# Fitting an antibody Fv to a Cocleimonas polyhydroxyalkanoic acid system protein

The starting design is an antibody Fv whose heavy chain (HC) and light chain (LC) sit across strands, loops and the beginning of a helix on a polyhydroxyalkanoic acid system protein from Cocleimonas. Everything said here about structure and binding comes from computed predictions, with nothing measured.

Target sequence, possibly a single domain: MDKKQYEMAFSVPEFTKTLRGQFITEEDNFLCNDVSATQWTINTKDGLLDVSIDIEQAPPRVIAMLSLPVLNVGFSFRETSEEQQAKFLKRFFKYFHKGGG

Starting design: VH: DVQLQESGPSLVKPSQTLSLTCSVTGDSISKDYWSWIRKFPGNRLEYMGYVNYSGSTFYNPSLKSRISITRDTSKNQYYLDLNSVTTEDTATYYCANLSRNYWGQGTLVTVSA VL: DIVLTQSPATLSVTPGNSVSLSCRASQSINLNLHWYQQKSHESPRLLIKFAKVLASGIPSRFSGSGSGTDFTLSINSVETEDFGMYFCQQRLTDPRTFGGGTKLEIK

The predicted pose of the binder on its target:
Amino acid sequence: MDKKQYEMAFSVPEFTKTLRGQFITEEDNFLCNDVSATQWTINTKDGLLDVSIDIEQAPPRVIAMLSLPVLNVGFSFRETSEEQQAKFLKRFFKYFHKGGG
Amino acid sequence: DVQLQESGPSLVKPSQTLSLTCSVTGDSISKDYWSWIRKFPGNRLEYMGYVNYSGSTFYNPSLKSRISITRDTSKNQYYLDLNSVTTEDTATYYCANLSRNYWGQGTLVTVSA
Amino acid sequence: DIVLTQSPATLSVTPGNSVSLSCRASQSINLNLHWYQQKSHESPRLLIKFAKVLASGIPSRFSGSGSGTDFTLSINSVETEDFGMYFCQQRLTDPRTFGGGTKLEIK
Repeated sequence: MDKKQYEMAFSVPEFTKTLRGQFITEEDNFLCNDVSATQWTINTKDGLLDVSIDIEQAPPRVIAMLSLPVLNVGFSFRETSEEQQAKFLKRFFKYFHKGGG
Repeated sequence: DVQLQESGPSLVKPSQTLSLTCSVTGDSISKDYWSWIRKFPGNRLEYMGYVNYSGSTFYNPSLKSRISITRDTSKNQYYLDLNSVTTEDTATYYCANLSRNYWGQGTLVTVSA
Repeated sequence: DIVLTQSPATLSVTPGNSVSLSCRASQSINLNLHWYQQKSHESPRLLIKFAKVLASGIPSRFSGSGSGTDFTLSINSVETEDFGMYFCQQRLTDPRTFGGGTKLEIK
């Protein structure tokens, strides 16, 4: 299992909504399983991608009077090649892009 | 075309180490995940573990103190070592890449005094 | 470990008839189930991916259904080449596990 960790400026509800938006398309290239409120598994129908996503809300980052969400996001790849991992992460972050990047 | 070929002894004595080689042609083992699976007499299949592109491994907990999976990327081979074998380790051993559906032909290893 | 229970252990069928093989998981695995065929002295052959997706090169007489804990492999109009062992495999959790198999034999 190959695990990668990221910090994202999302709340759990924002993350969940965005994640489901990626996998509700009629193309049905992905099989997404809700394991819990904070964990999902995602596979492709060709069997080349197998990833578990887990999230944890961390204390917000406070700058003056502004409170910004901090979300720890882990990806755990199972029997997934480096090429398939990179392809998945590139697509994933494209969908989770919030302007100003 | 990708091909996987198991090789090694067909007979191993109890308490010894069972050592097998998987030779891979047509694809590089420095990429992806490479597994060992075995089939016991009576047709029960057991997933044993893998080695991946970074050299990281997973071992079935039922075997974890006895199993080692390693690789040699310069030879494009990966290996199974199973320590302290008993007659219960008699099985046909397969090397495989499950996600790409590549399988070796299998090799029968008998553990007998 | 997730236990997969296959039934029946042996299924006798006359070529041309249709059959269904059962696989039941000890807990929900959603669609994370593969079906394999294995004939004597051969390596396993992948038939069905993710409960329902026909693998490349597999005849359309094979199909899969089910989700969660109850899964079925169906063979419409069994041919003589279909006799052998059939195994289900779960891939939701490690270690991946296999069912005990169903032997499909000529009646």

Numbering runs sequentially along each chain, without an antibody numbering scheme. Residues marked HC or LC belong to the binder, and unmarked ones to the target.

The HC covers the target's N-terminus and the stretch from Glu79 to Gln85. The LC lies over Leu31, Asn33 and the region from Asn43 to Asp50, with LC Arg91 forming a salt bridge to Asp50 and LC Arg96 to both Asp50 and Glu79. Each round is compared with the parent, meaning the best design so far.

## Round 1: HC Tyr53Ser

HC Tyr53, in CDR-H2, hydrogen-bonds to Asp2 and Gln85 and packs against Asp2 and Glu82. My guess from the prediction is that swapping it for serine weakens binding.

The variant finds no reliable placement on the target. Serine keeps a hydroxyl but probably lacks the reach to connect the N-terminus with the helix. The parent stays.

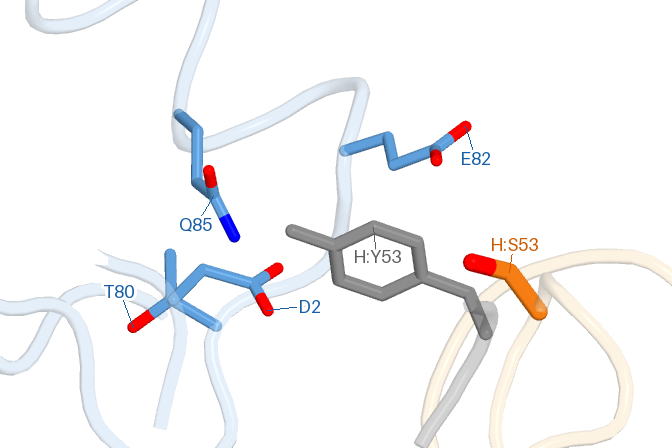
HC Tyr53Ser near Asp2, Glu82 and Gln85, with the old side chain gray, the new one orange and target residues blue. Each close-up shows one of several predicted models, with close polar atoms joined by dashes; some don't hold up in repeat predictions, and the text doesn't count them.

## Round 2: LC Leu92Trp

LC Leu92, in CDR-L3, holds Arg78 through a backbone hydrogen bond. The predicted outcome of LC Leu92Trp for engagement of the target is a large improvement, and it becomes the parent.

The indole packs on Thr41 and Arg78, apparently covering strand surface that leucine leaves open. Nearby, LC Asn30 gains a hydrogen bond to Thr41, LC Asn32 gains one to Asp50, and LC Leu31 settles against Asn33. Some contacts go, including a hydrogen bond from HC Tyr47 to Glu79.

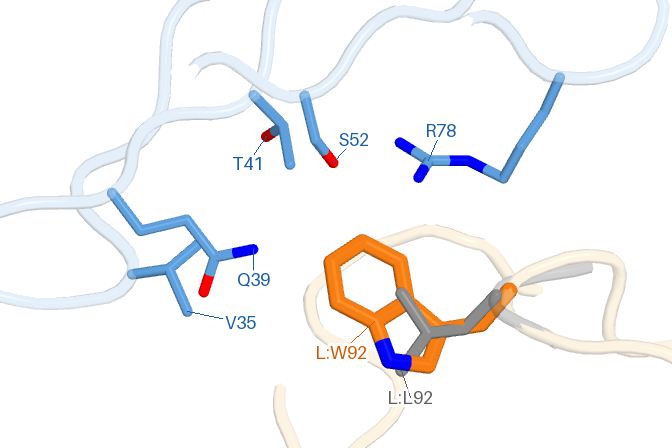
LC Leu92Trp near Val35, Thr41 and Arg78, with the old binder laid onto the new pose.

## Round 3: HC Tyr33Glu and HC Ser99Asp

HC Tyr33 rests on Glu79 and Thr80, while HC Ser99 only grazes Asp46, Gly47, Leu48 and Glu79. The binder is altered by making both acidic, and its predicted grip is thereby greatly loosened.

No dependable pose emerges. Carboxylates beside Glu79 would be repelled, and a packing ring is lost too, but I cannot divide the blame. Neither edit is kept.

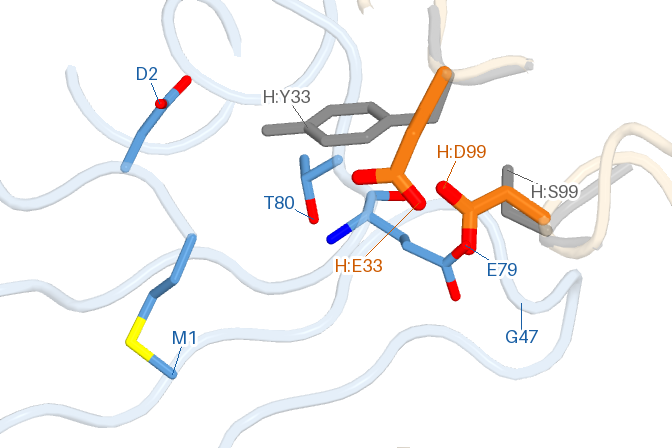
HC Tyr33Glu and HC Ser99Asp near Gly47, Glu79 and Thr80, with the variant laid onto the parent's pose.

## Round 4: LC Asn30Gly and LC Trp92Asp

LC Asn30 hydrogen-bonds to Asn33 and Thr41, and LC Trp92 packs on Thr41 and Arg78. For this binder, substituting glycine and aspartate is predicted to hinder binding severely.

LC Gly30 makes no lasting contact, and LC Asp92 offers Arg78 a backbone hydrogen bond but no salt bridge. LC Asn32 also lets go of Asp50. Together the edits seem to strip too much from the strand face, so the parent stands.

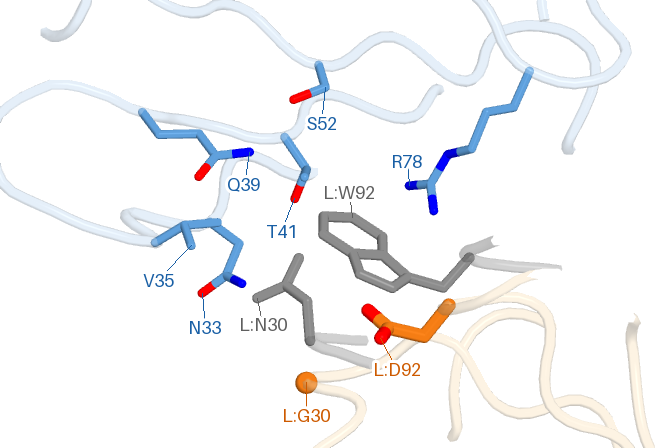
LC Asn30Gly and LC Trp92Asp near Asn33, Thr41 and Arg78.

## Round 5: HC Tyr33Lys and LC Trp92Val

These edits replace the HC ring on Glu79 and Thr80 and the LC ring on Thr41 and Arg78. Going by the model, my guess is that the pair weakens binding greatly.

The complex cannot be placed with confidence. Lysine might seem to suit Glu79, but any attraction apparently fails to offset losing both aromatic surfaces. Both edits are dropped.

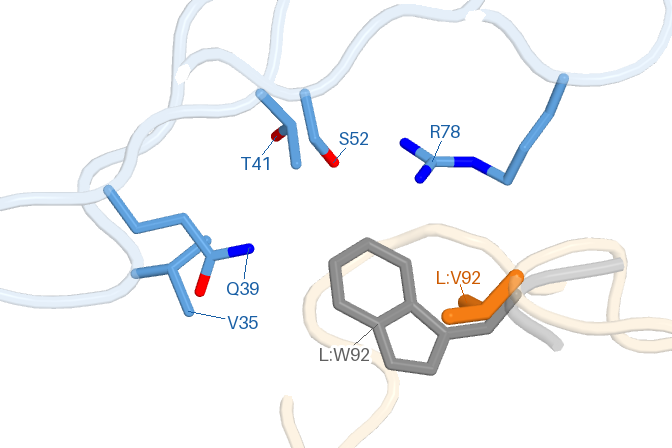
LC Trp92Val near Val35, Thr41 and Arg78, with the variant laid onto the parent's pose.

## Round 6: HC Ser99Ala and LC Trp92His

HC Ser99 brushes Glu79 and the loop around Gly47, while LC Trp92 lies on Thr41 and Arg78. The computed outcome of putting alanine and histidine there is a loss.

HC Ala99 remains as marginal as the serine. LC His92 makes a backbone hydrogen bond to Arg78 without the indole's packing, and LC Asn30 loses its hydrogen bonds. I suspect the smaller ring, though it is not tested alone. The parent is retained.

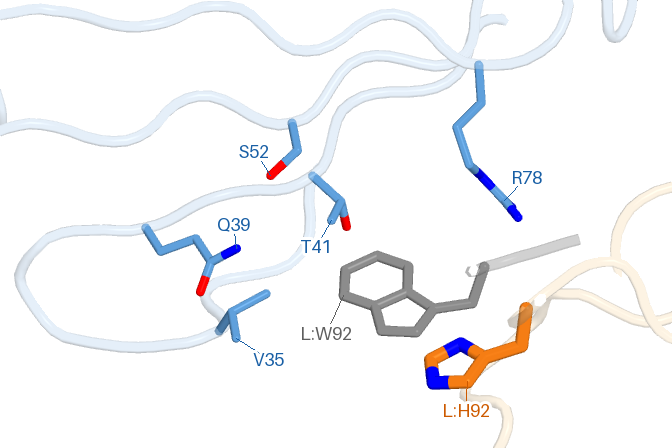
LC Trp92His near Val35, Thr41 and Arg78.

## Round 7: LC Phe50Arg and LC Arg96Ile

In the parent, LC Phe50 packs on Asn43 and Asp50, and LC Arg96 packs on Glu79 and forms a salt bridge with it. The binder is altered by both edits, and its modelled grip is thereby much loosened.

LC Arg50 still meets Asn43 and hydrogen-bonds to the Thr44 backbone, but LC Ile96 hardly reaches Glu79. Depriving that carboxylate of a polar partner may be costly, as may removing the phenyl ring. Neither edit goes forward.

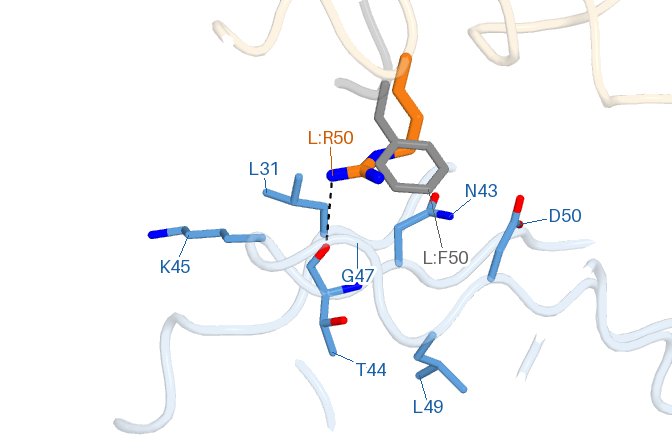
LC Phe50Arg near Asn43, Thr44 and Asp50.

## Round 8: HC Tyr53Asn

HC Tyr53 hydrogen-bonds to Asp2 and Gln85 and leans on Glu82. For this binder, asparagine there is expected to hinder binding badly.

HC Asn53 still touches Glu82, but the hydrogen bonds vanish. As with serine, a short polar side chain seems unable to span this site. The tyrosine stays.

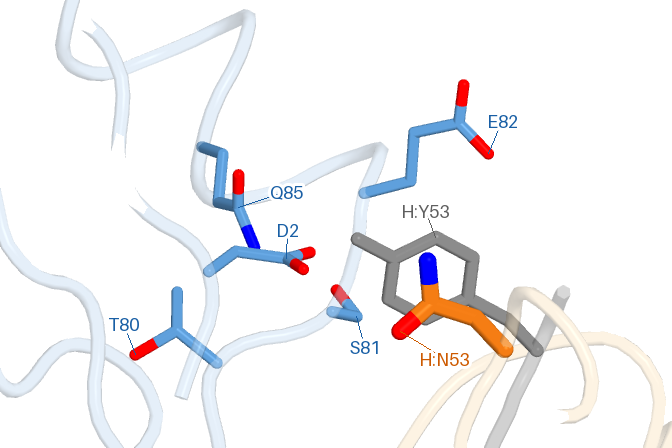
HC Tyr53Asn near Asp2, Glu82 and Gln85.

## Round 9: HC Tyr33Trp and LC Pro95Leu

HC Tyr33 packs on Glu79 and Thr80, whereas LC Pro95 has no consistent target contact. My guess, on the computed evidence, is that these edits strengthen binding. Both enter the parent.

HC Trp33 keeps the old packing, extends to Met1 and Asp2, and hydrogen-bonds to the Thr80 backbone. Backbone atoms of Glu82 and Glu79 gain hydrogen bonds from HC Lys31 and HC Ser99, respectively. The broader ring with its NH donor is a plausible cause, but LC Leu95, though still out of contact, could contribute by reshaping its loop.

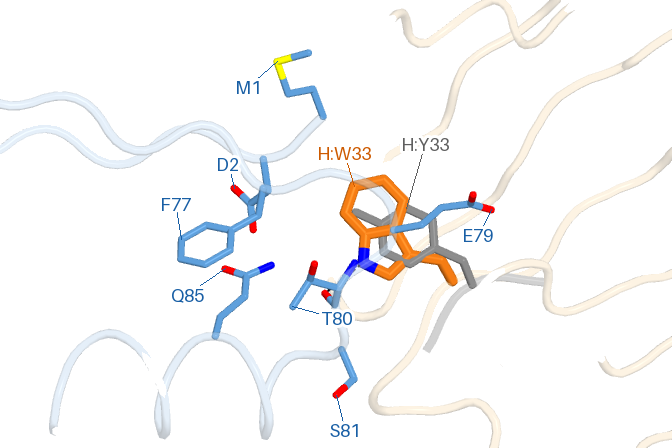
HC Tyr33Trp near Met1, Asp2, Glu79 and Thr80.

## Round 10: LC Leu31Phe

LC Leu31, in CDR-L1, packs on Asn33. The predicted outcome of LC Leu31Phe is essentially no change.

Phenylalanine meets the same residue, while LC Asn30 loses its hydrogen bond to Asn33. The extra bulk appears to find nothing more to hold, and the parent keeps leucine.

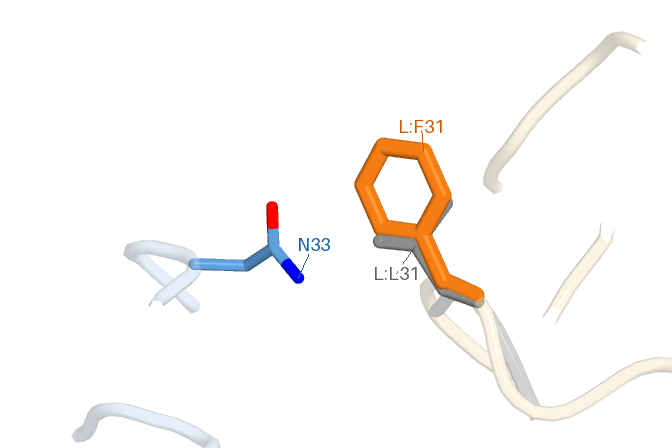
LC Leu31Phe beside Asn33.

## Round 11: HC Leu98Tyr and HC Ser99His

Both CDR-H3 residues pack on Glu79, and HC Ser99 also hydrogen-bonds to its backbone. The binder is altered by installing tyrosine and histidine, and its predicted grip is thereby sharply loosened.

The model gives no trustworthy pose. Adjacent rings may crowd Glu79, although either edit could be responsible. The parent is unchanged.

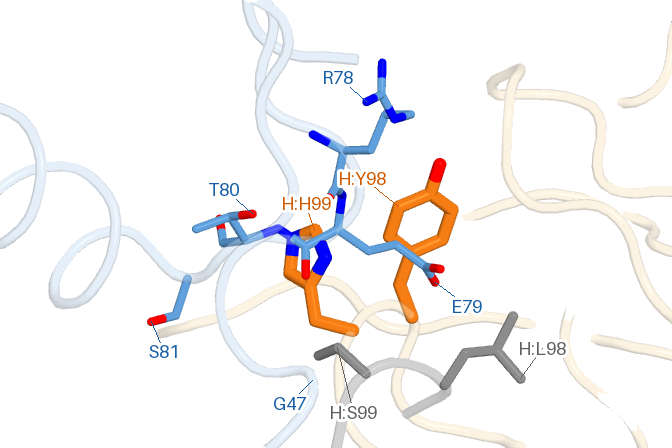
HC Leu98Tyr and HC Ser99His near Arg78, Glu79 and Thr80, with the variant laid onto the parent's pose.

## Round 12: LC Asp94Glu

LC Asp94 packs on Met1 and hydrogen-bonds to its backbone. For this binder, lengthening it to glutamate is predicted to hinder binding.

LC Glu94 makes the same contacts, so they do not explain the loss. Aspartate is retained.

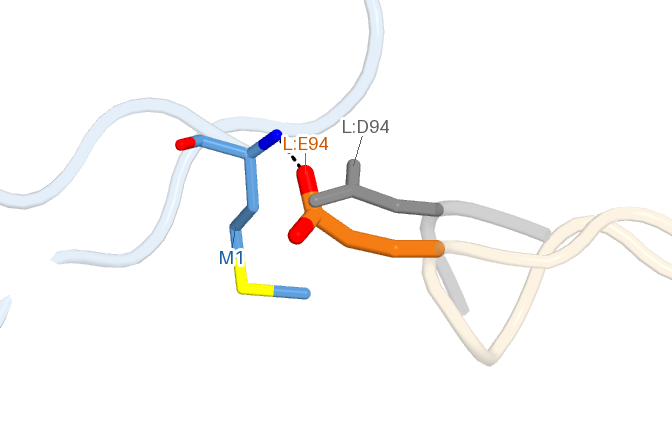
LC Asp94Glu beside Met1.

## Round 13: LC Leu31Phe and LC Arg96Tyr

LC Leu31 rests on Asn33, and LC Arg96 packs against Glu79 and pairs with its charge. My reading of the prediction is that these edits strengthen binding, and both join the parent.

LC Phe31 stays on Asn33, while LC Tyr96 packs on Glu79 and hydrogen-bonds to it. The backbones of LC Arg91 and LC Trp92 now bond to Arg78, and LC Trp92 reaches Val35. Since LC Leu31Phe alone is neutral on the same parent, the tyrosine probably drives the gain, perhaps with its help. Unlike isoleucine, tyrosine still gives Glu79 a hydrogen-bond donor.

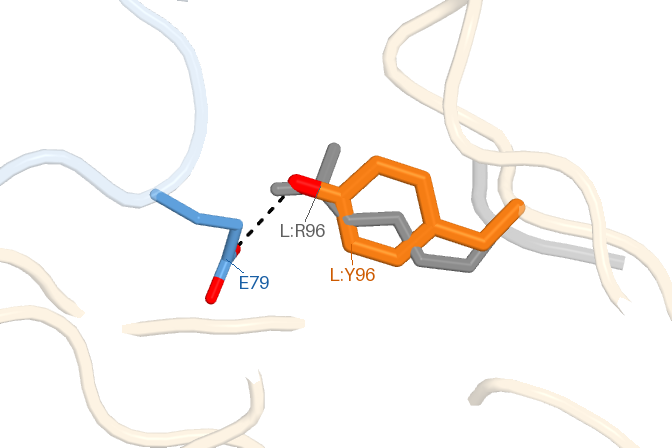
LC Arg96Tyr beside Glu79.

## Round 14: HC Ser35Gly and HC Tyr50Asn

HC Ser35 lies just within reach of Glu79, and HC Tyr50 hydrogen-bonds to the Met1 backbone. The modelled outcome of substituting glycine and asparagine is a loss.

HC Gly35 has no persistent contact, HC Asn50 bonds to Glu79 instead of Met1, and HC Leu98 stops packing on Glu79. The new bond apparently does not repay what the pair gives up, so the parent remains.

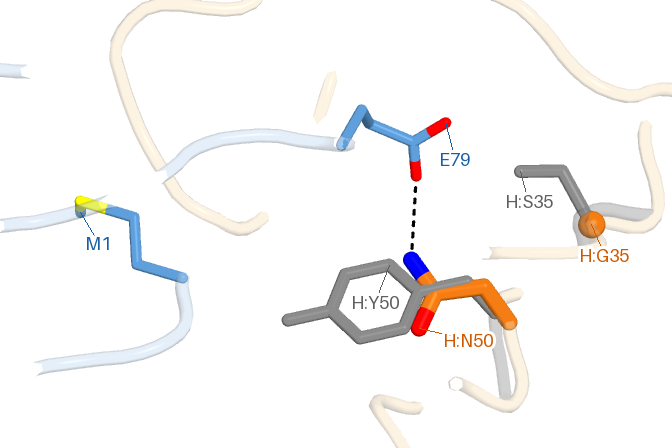
HC Ser35Gly and HC Tyr50Asn near Met1 and Glu79.

## Round 15: LC Arg91Tyr

LC Arg91 hydrogen-bonds to Arg78 through its backbone. The binder is altered by placing tyrosine there, and its predicted grip is thereby drastically loosened.

No convincing pose results. Tyrosine could make the same backbone bond, so I suspect the side chain: a rigid ring may fit poorly, or positive charge may matter near Asp50, this arginine's partner in the starting design. The edit is discarded.

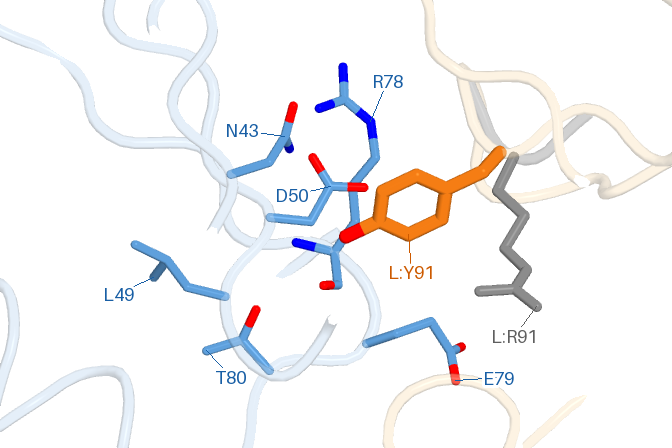
LC Arg91Tyr near Asp50, Arg78 and Glu79, with the variant laid onto the parent's pose.

## What this target wants

The best design comes from round 13 and carries HC Tyr33Trp, LC Leu31Phe, LC Leu92Trp, LC Pro95Leu and LC Arg96Tyr. It is predicted to bind far better than the start, with a confidently modelled interface.

Final design: VH: DVQLQESGPSLVKPSQTLSLTCSVTGDSISKDWWSWIRKFPGNRLEYMGYVNYSGSTFYNPSLKSRISITRDTSKNQYYLDLNSVTTEDTATYYCANLSRNYWGQGTLVTVSA VL: DIVLTQSPATLSVTPGNSVSLSCRASQSINFNLHWYQQKSHESPRLLIKFAKVLASGIPSRFSGSGSGTDFTLSINSVETEDFGMYFCQQRWTDLYTFGGGTKLEIK

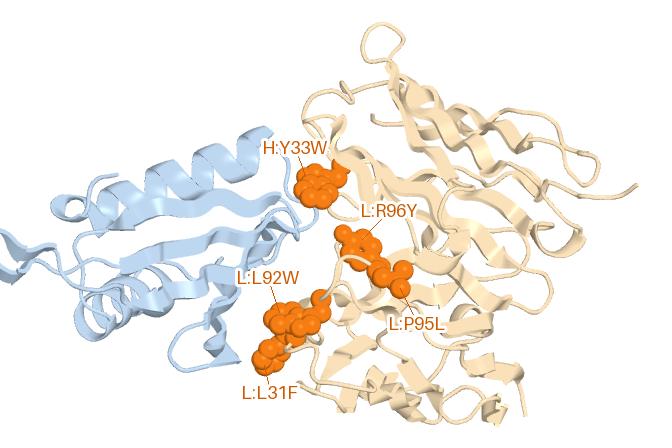
The whole final complex, with the target pale blue, the binder pale orange and side chains that differ from the start as orange spheres.

The predictions favor broad aromatic side chains, often with a polar group. The clearest cases are LC Trp92 over Val35, Thr41 and Arg78, and HC Tyr53 reaching Asp2, Lys4, Glu82 and Gln85. With support only from paired edits, they also favor HC Trp33 between the N-terminus and Thr80, and LC Tyr96 on Glu79.

Around these rings, they favor keeping HC Leu98 and HC Ser99 against Glu79, HC Tyr50 and LC Asp94 on the Met1 backbone, LC Arg91 beside Arg78, and LC Phe50 on Asn43 and Asp50. The amides of LC Asn30 and LC Asn32 suit Thr41 and Asp50, while LC position 31 accepts leucine or phenylalanine.

They disfavor shrinking the contact rings, placing acids beside Glu79, and lengthening LC Asp94. Aromatic bulk appears to help only in particular places, since variants with rings at LC position 91, or at HC positions 98 and 99 together, are predicted to bind far worse.